The target was a RelE/ParE family toxin of a type II toxin-antitoxin system from Hyphomicrobiales.

Target sequence: MARLLFTQAARADLADAVNWYDTHAPHVVPQFRDALRSALIRIAENPKQFPPALKNTRRALLRRFPYILVFREMHDAVYVVAVFHTSRDPLIWKRRS

Starting antibody Fv, numbered sequentially along each chain (H: marks heavy, L: marks light, and unprefixed residues are the target's): VH: QVQLVQSGAEVKKPGSSVKVSCKASGYSVTDYSINWVRQAPGQGLEWIGQIIPKDDFINYNAKFQGRVTITVDKSTTTAYMELSSLRSEDTAVYFCAGRPGIDAPIEEVYWGQGTTVTVSS VL: DIQMTQSPSSLSASVGDRVTITCKASQDIIIYLAWYQQKPGKAPKFLIYYASNRAWGVPDRFSGSGSGTDFTLTISSLQPEDFATYFCQQEYSLPLTFGQGTKLEIK

Predicted structure:
């Protein structure tokens, strides 16, 4: 099971997503956190099960939520580099590599 | 056996810089990430940053961004942490800590012996 | 940044006692929590990773538990060498952050 870490930028992305749900649909926040937890466990178990993206990254879609985790496998850990809504401009995370 | 050996204690004046070394032996430094952590007298531990030599990947705690530089010399298997514009609150024991790469068991973390840095006028 | 808060800050106990130390994260860190032991003048020693797994060479009397935001370190029968300061550390998000420590003293 791989060591998994969030970059500061990905942490900020996640905070924004949680804040959006907490403001607009607070009763959904536990389900969003559960979907996130499930995806992170599966990424840590086998990061290679997820489709590749640009710059040596892979992406995982959250179950039942329109959010994607973008992550990169490094020597010491798997780093989540972005958390973004599927309707947002993907250039936001592509400039972070 | 894996060992991390750090440079000796330093006494510095405010406004100066310090560079602490961390020499790895018993394995290649490219097989581990090197993290830097400090502990002020009577205080807890504070993460400064890391270098992942195999990927040339460096992360800094934003608190130190602009004042800290972490490097590695792969030929001597030695990591360095340089902290500039020193203040009295930078007085601490500075540790390096190494973790094996992603394919190795996560059950290992190795620590250097610590380097005392004292900043006083 | 994720804040880690330990309880208690210190405690006194006798050899043979069972002690429990808690660590609370300011947000959900799943199971990505480590425990360290530190004796005065020494570097920390790795005890527990992923909340509940003992590091190499750590005695069975040390156990960790918890997930999400609430975590516990238990020492089932204190030995003389266990009197030290214990720190939790989250390994979920950069910057890595530590609890303030719990000093375990001999009664």
């Amino acid at each position: 099971m791989a060591r998994l870490l969030f970059t500061q930028a990905a942490r900020a992305d996640l905070a924004d997503a949680v804040n959006w749900y907490d403001t607009h649909a607070p009763h959904v926040v536990p389900q969003f956190r559960d979907a996130l937890r499930s995806a992170l466990i599966r990424i840590a178990e086998n990061p290679k099960q997820f489709p590749p993206a640009l710059k040596n990254t892979r992406r995982a879609l959250l179950r039942r939520f329109p959010y994607i985790l973008v992550f990169r496998e490094m020597h010491d850990a798997v780093y989540v580099v972005a958390v973004f809504h599927t309707s947002r401009d993907p250039l936001i995370w592509k400039r972070r590599s | 056996q894996v060992q991390l050996v750090q440079s000796g204690a330093e006494v510095k004046k405010p406004g100066s810089s310090v560079k602490v070394s961390c020499k790895a032996s018993g394995y290649s430094v490219t097989d581990y990430s090197i993290n830097w952590v400090r502990q002020a007298p009577g205080q807890g531990l504070e993460w400064i940053g890391q270098i992942i030599p195999k990927d040339d990947f460096i992360n800094y705690n934003a608190k130190f961004q602009g004042r800290v530089t972490i490097t590695v010399d792969k030929s001597t298997t030695t990591a360095y942490m340089e902290l500039s514009s020193l203040r009295s609150e930078d007085t601490a024991v500075y540790f390096c800590a190494g973790r094996p790469g992603i394919d190795a068991p996560i059950e290992e973390v190795y620590w250097g012996q610590g380097t005392t840095v004292t900043v006083s006028s | 940044d994720i804040q880690m808060t330990q309880s208690p800050s210190s405690l006194s106990a006798s050899v043979g006692d069972r002690v429990t130390i808690t660590c609370k994260a300011s947000q959900d860190i799943i199971i990505y929590l480590a425990w360290y032991q530190q004796k005065p003048g020494k570097a920390p020693k790795f005890l527990i990773y992923y909340a509940s797994n003992r590091a190499w060479g750590v005695p069975d009397r040390f156990s960790g538990s918890g997930s999400g935001t609430d975590f516990t370190l238990t020492i089932s029968s204190l030995q003389p060498e266990d009197f030290a300061t214990y720190f939790c550390q989250q390994e979920y998000s950069l910057p890595l952050t530590f609890g303030q420590g719990t000093k375990l003293e001999i009664k």

All structures and binding effects described here were inferred by computation, not measured.

Round 1 added H:Y32L, H:S33E and H:I102G, which were predicted to make binding tighter. In CDR-H1, H:Ser33 had rested against Asp76. The longer, acidic H:Glu33 formed a salt bridge with Arg3, packed on His75 and hydrogen-bonded to it through the backbone, although it also lay near the like charge of Asp76. H:Leu32 only grazed His75, where the tyrosine had made no lasting contact.

In CDR-H3, H:Gly102 gave up the isoleucine's contacts with His75, Asp76 and Ala77, while H:Arg99 and H:Gly101 gained backbone hydrogen bonds to His75. The salt bridge was a plausible source of the gain, but no edit was tested alone. All three were carried into the running best.

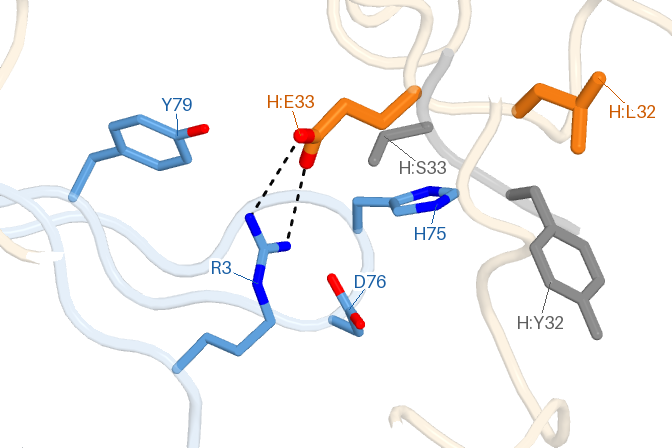
H:S33E and H:Y32L near Arg3, His75 and Asp76, with old side chains gray, new ones orange and target residues blue. Only one of the repeated predictions is pictured each time, with dashes for its possible hydrogen bonds; the text counts only contacts that most of the models share.

In round 2, H:D55R with H:F57L was expected to weaken the complex greatly. In CDR-H2, H:Asp55 had touched Met74 and hydrogen-bonded to the His75 backbone, while H:Phe57 lay against Met74 and Tyr79. Arginine reverses the charge and leucine removes the aromatic face, so either could have hurt. The variant could not be placed reliably on the target, leaving its new contacts unknown.

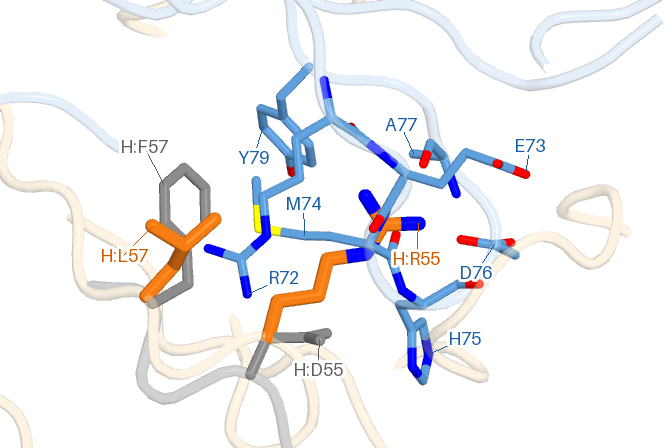
H:D55R and H:F57L overlaid on the earlier pose, near Met74, His75 and Tyr79.

For round 3, with H:E33P, H:I52T and L:D28T, the predicted outcome was a large loss of affinity. No dependable pose emerged. The edits removed the acids that had paired with Arg3 and Arg37, and shrank H:Ile52, which had packed on His75 and Tyr79. Their separate costs could not be told apart.

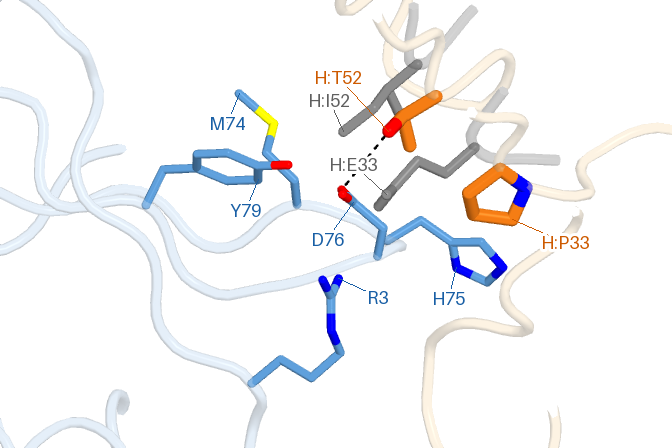
H:E33P and H:I52T near Arg3, His75 and Tyr79.

Adding L:S93W in round 4 made no appreciable difference to predicted binding. This CDR-L3 serine had only brushed Phe6 and Arg11, whereas the broad tryptophan ring packed against both and reached Leu14. Among other shifts, however, L:Ile30 and L:Tyr92 lost contact with Leu40, and L:Ile31 with Met1. Gains and losses may have cancelled, and the edit was not kept.

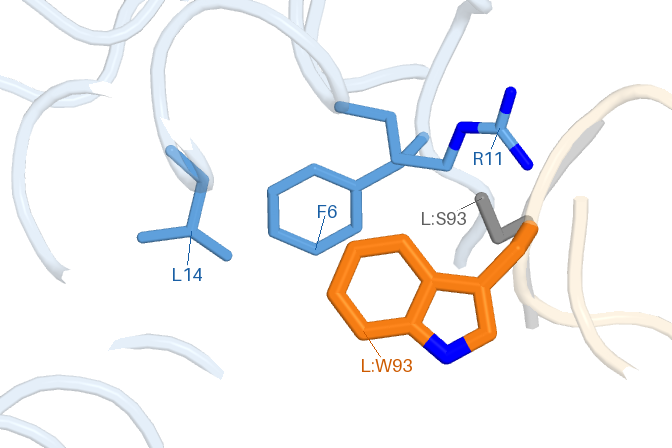
L:S93W beside Phe6, Arg11 and Leu14.

Round 5 paired L:S93E with L:L96M and was expected to weaken the complex severely, with the binding pose left uncertain. L:Ser93 had made only glancing contact with Phe6 and Arg11, as had L:Leu96 with Leu5. Such light contacts did not explain the result, though a charge beside the nonpolar Phe6 may have been unwelcome despite the nearby arginine.

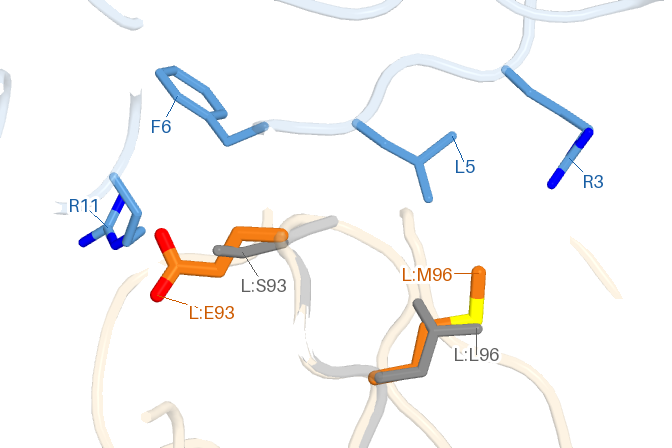
L:S93E and L:L96M overlaid on the earlier pose, near Leu5, Phe6 and Arg11.

In round 6, H:E33D with L:D28L brought a large predicted loss of affinity and no trustworthy pose. Aspartate keeps the charge of H:Glu33 but is one carbon shorter, so it may have fallen short of Arg3. Leucine could not replace the salt bridge from L:Asp28 to Arg37. Either change might have been responsible.

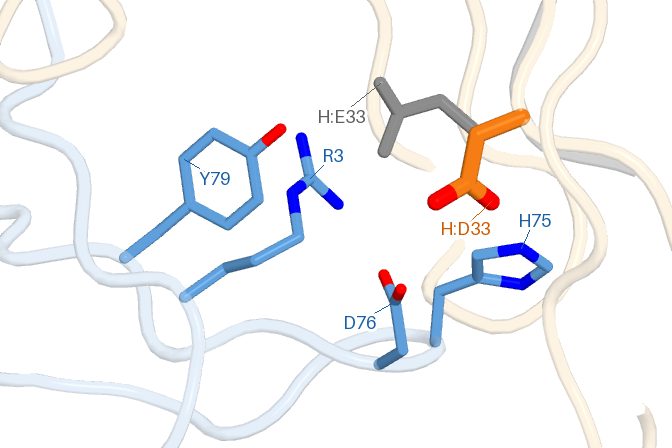
H:E33D overlaid on the earlier pose, near Arg3, His75 and Asp76.

Round 7 added L:D28Y alone, which was predicted to make binding weaker. The tyrosine in CDR-L1 packed against Arg37 where the aspartate had formed a salt bridge, and neighboring L:Ile30 lost its own contact with that arginine. This suggested that Arg37 was better served by an opposite charge than by bulk, consistent with the earlier threonine and leucine variants.

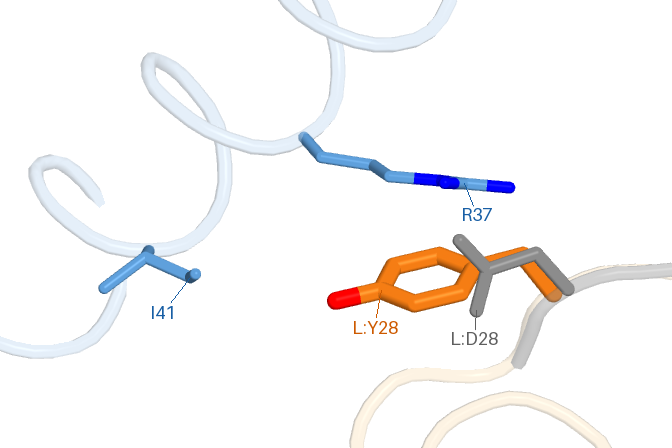
L:D28Y beside Arg37 and Ile41.

The round 8 edit, H:F57N, was expected to weaken the complex sharply. The phenylalanine had covered Met74 and Tyr79, and with a small polar amide in its place no reliable pose was found. Because this edit stood alone, it singled out H:Phe57 as important, probably for the fit of its ring against that hydrophobic patch.

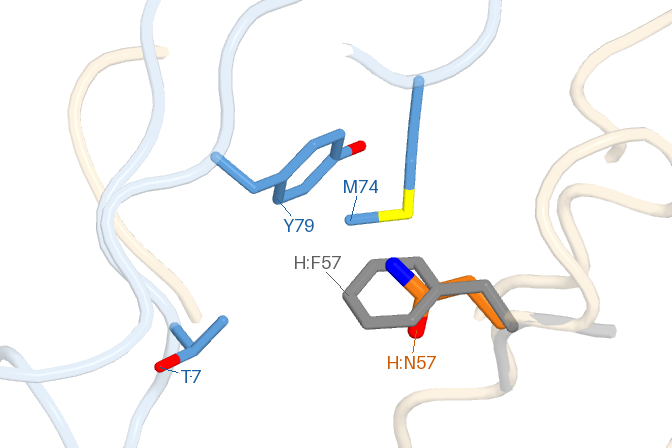
H:F57N overlaid on the earlier pose, near Met74 and Tyr79.

For L:E91Q in round 9, the predicted outcome was a steep loss of affinity. In the running best, this CDR-L3 glutamate had only skimmed Arg3, Leu4 and Leu5. Glutamine retained the faint leucine contacts but not the one with Arg3, and H:Arg99 lost its backbone hydrogen bond to His75.

These changes seemed small for so large an effect. L:Glu91 had formed a salt bridge with Arg3 in the starting design, however, and its charge may still have eased the close approach of Arg3 and H:Arg99, both positive.

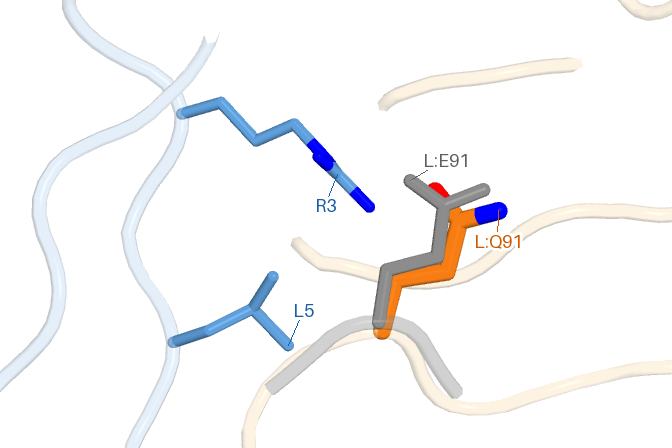
L:E91Q near Arg3 and Leu5.

Adding H:I52L, H:G101P and L:I30R in round 10 was predicted to make binding much weaker, and the pose was unresolved. Leucine changed the branching of a side chain that had packed on His75 and Tyr79. Proline restricted the backbone where H:Gly101 had hydrogen-bonded to His75. Arginine put a positive charge where L:Ile30 had lain against Arg37 and Leu40. Any of these could have contributed.

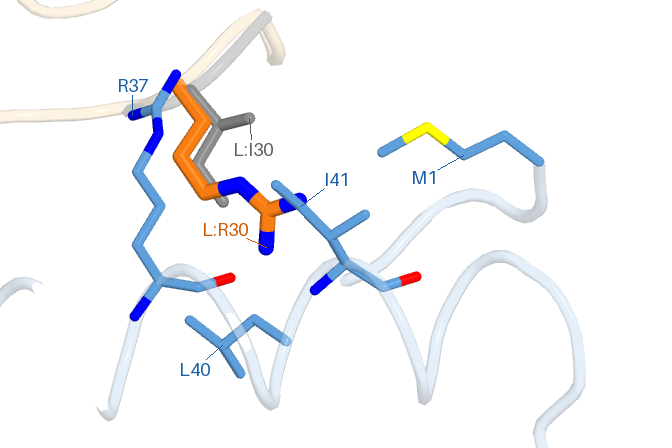
L:I30R overlaid on the earlier pose, near Arg37 and Leu40.

In round 11, H:F57Y, H:R99I and L:Y92W together were expected to weaken the complex greatly. The edits added a hydroxyl by Met74 and Tyr79, removed the arginine that had packed on Arg3, and enlarged a ring facing Phe6 and Leu40. Removing the like charge near Arg3 did not rescue the combination, and without a credible pose the cause remained open.

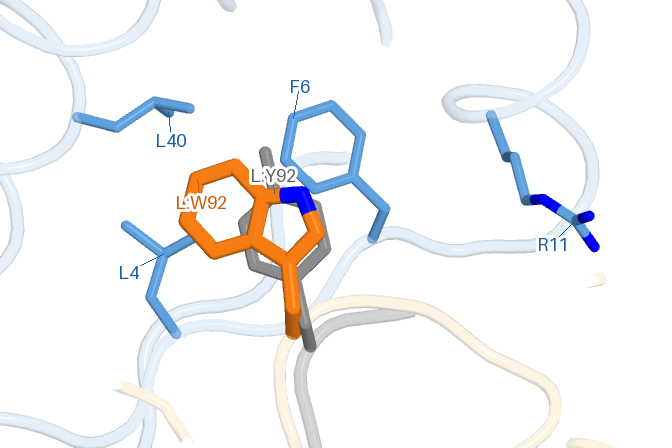
L:Y92W near Leu4, Phe6 and Leu40.

Round 12 combined H:Q50R and H:D55S, for a large predicted loss of affinity and no dependable pose. H:Gln50 had hydrogen-bonded to Tyr79, and H:Asp55 to the His75 backbone. A longer, charged arginine and a shorter, neutral serine may each have missed the geometry those bonds required.

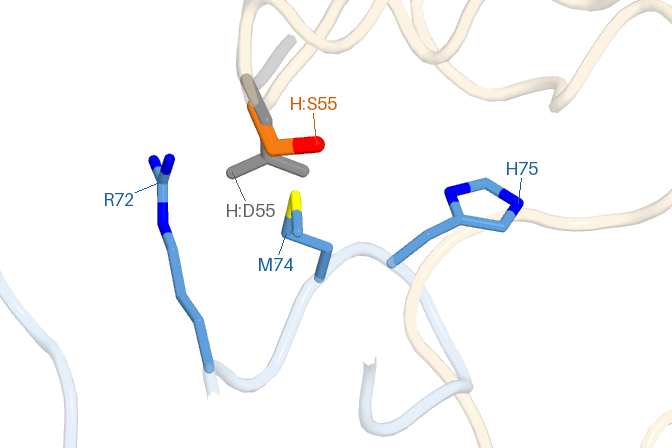
H:D55S overlaid on the earlier pose, near Arg72, Met74 and His75.

Adding L:Y92I in round 13 was predicted to make binding tighter. The tyrosine had packed on Phe6 and Leu40. Isoleucine packed on Leu4 instead and preserved the main-chain hydrogen bond with Phe6. A compact, branched side chain apparently fitted this target strand better than a large ring, in keeping with the earlier tryptophan variant. The edit joined the running best.

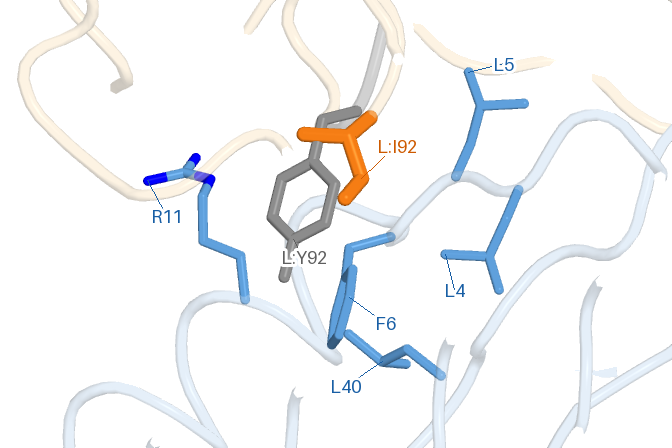
L:Y92I near Leu4, Phe6 and Leu40.

In round 14, H:F57E, L:S93E and L:L94E were expected to weaken the complex severely, and no pose could be trusted. H:Phe57 had covered Met74 and Tyr79, and L:Ser93 by then hydrogen-bonded to Arg11. L:Leu94 had packed on Thr7 and paired its backbone with Phe6. Burying acids against these largely uncharged surfaces was probably costly, though the loss of H:Phe57 might have sufficed.

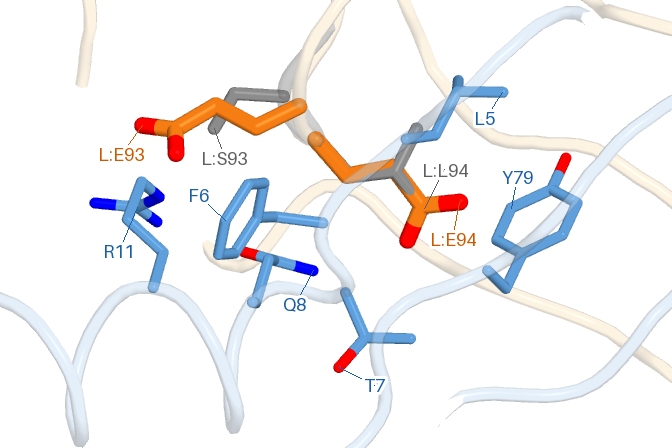
L:L94E and L:S93E overlaid on the earlier pose, near Phe6, Thr7 and Arg11.

For round 15, with H:P105S and L:S93W, the predicted outcome was a gain of affinity. L:Trp93 exchanged the serine's hydrogen bond to Arg11 for packing on Phe6, Arg11 and Leu14, and L:Leu94 gained packing on Phe6. H:Ser105 lightly touched Arg3, His75 and Asp76, where the proline had made no lasting contact.

Elsewhere in CDR-H3, H:Pro100 took over from H:Gly101 in forming a backbone hydrogen bond to His75, and H:Gly102 gained one to Asp76. H:Glu33 no longer lay close to the charge of Asp76. Since L:S93W had been neutral beside L:Tyr92, the gain could have come from a looser CDR-H3, from the tryptophan's new neighbor L:Ile92, or from both. Both edits were kept.

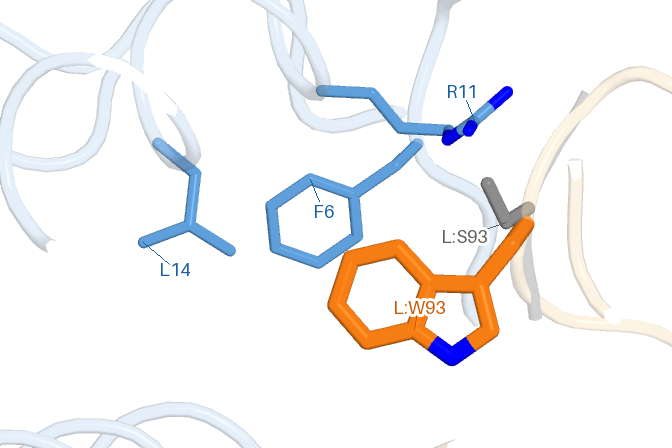
L:S93W with Phe6, Arg11 and Leu14.

The best design overall carried H:Y32L, H:S33E, H:I102G, H:P105S, L:Y92I and L:S93W. It had a confidently modelled interface and was predicted to bind far better than the starting antibody.

Final sequences: VH: QVQLVQSGAEVKKPGSSVKVSCKASGYSVTDLEINWVRQAPGQGLEWIGQIIPKDDFINYNAKFQGRVTITVDKSTTTAYMELSSLRSEDTAVYFCAGRPGGDASIEEVYWGQGTTVTVSS VL: DIQMTQSPSSLSASVGDRVTITCKASQDIIIYLAWYQQKPGKAPKFLIYYASNRAWGVPDRFSGSGSGTDFTLTISSLQPEDFATYFCQQEIWLPLTFGQGTKLEIK

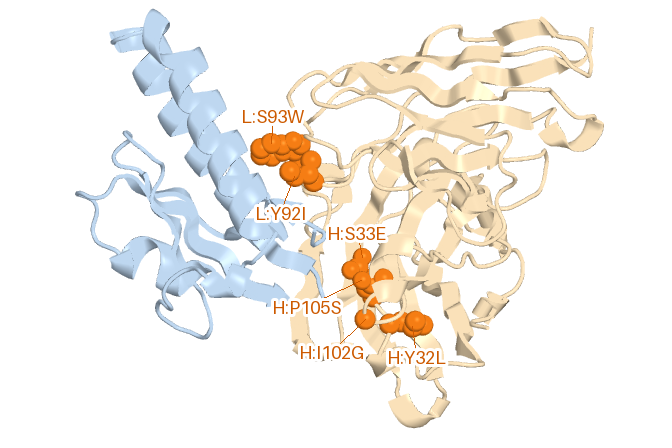
The whole final complex, with the target pale blue, the binder pale orange and side chains that differ from the start as orange spheres.

For this target, the predictions favored acids near its arginines: H:Glu33 and L:Glu91 by Arg3, and L:Asp28 against Arg37. Along the strand containing Leu4 and Phe6, they favored backbone pairing from L:Ile92 and L:Leu94, with compact hydrophobic packing on Leu4. A tryptophan at L:93 could cover Phe6, Arg11 and Leu14, though it brought no predicted benefit when tried alone.

Around Met74, His75 and Tyr79, the favored arrangement was the ring of H:Phe57 with packing from H:Ile52, alongside hydrogen bonds from H:Gln50, H:Asp55 and the CDR-H3 backbone. The clearest things to avoid were a small polar residue at H:57 and loss of the negative charge at L:28 or L:91. Acids at L:93 and L:94, a positive charge at L:30 and replacements of H:Glu33 or H:Asp55 also appeared in disfavored designs, but only alongside other edits.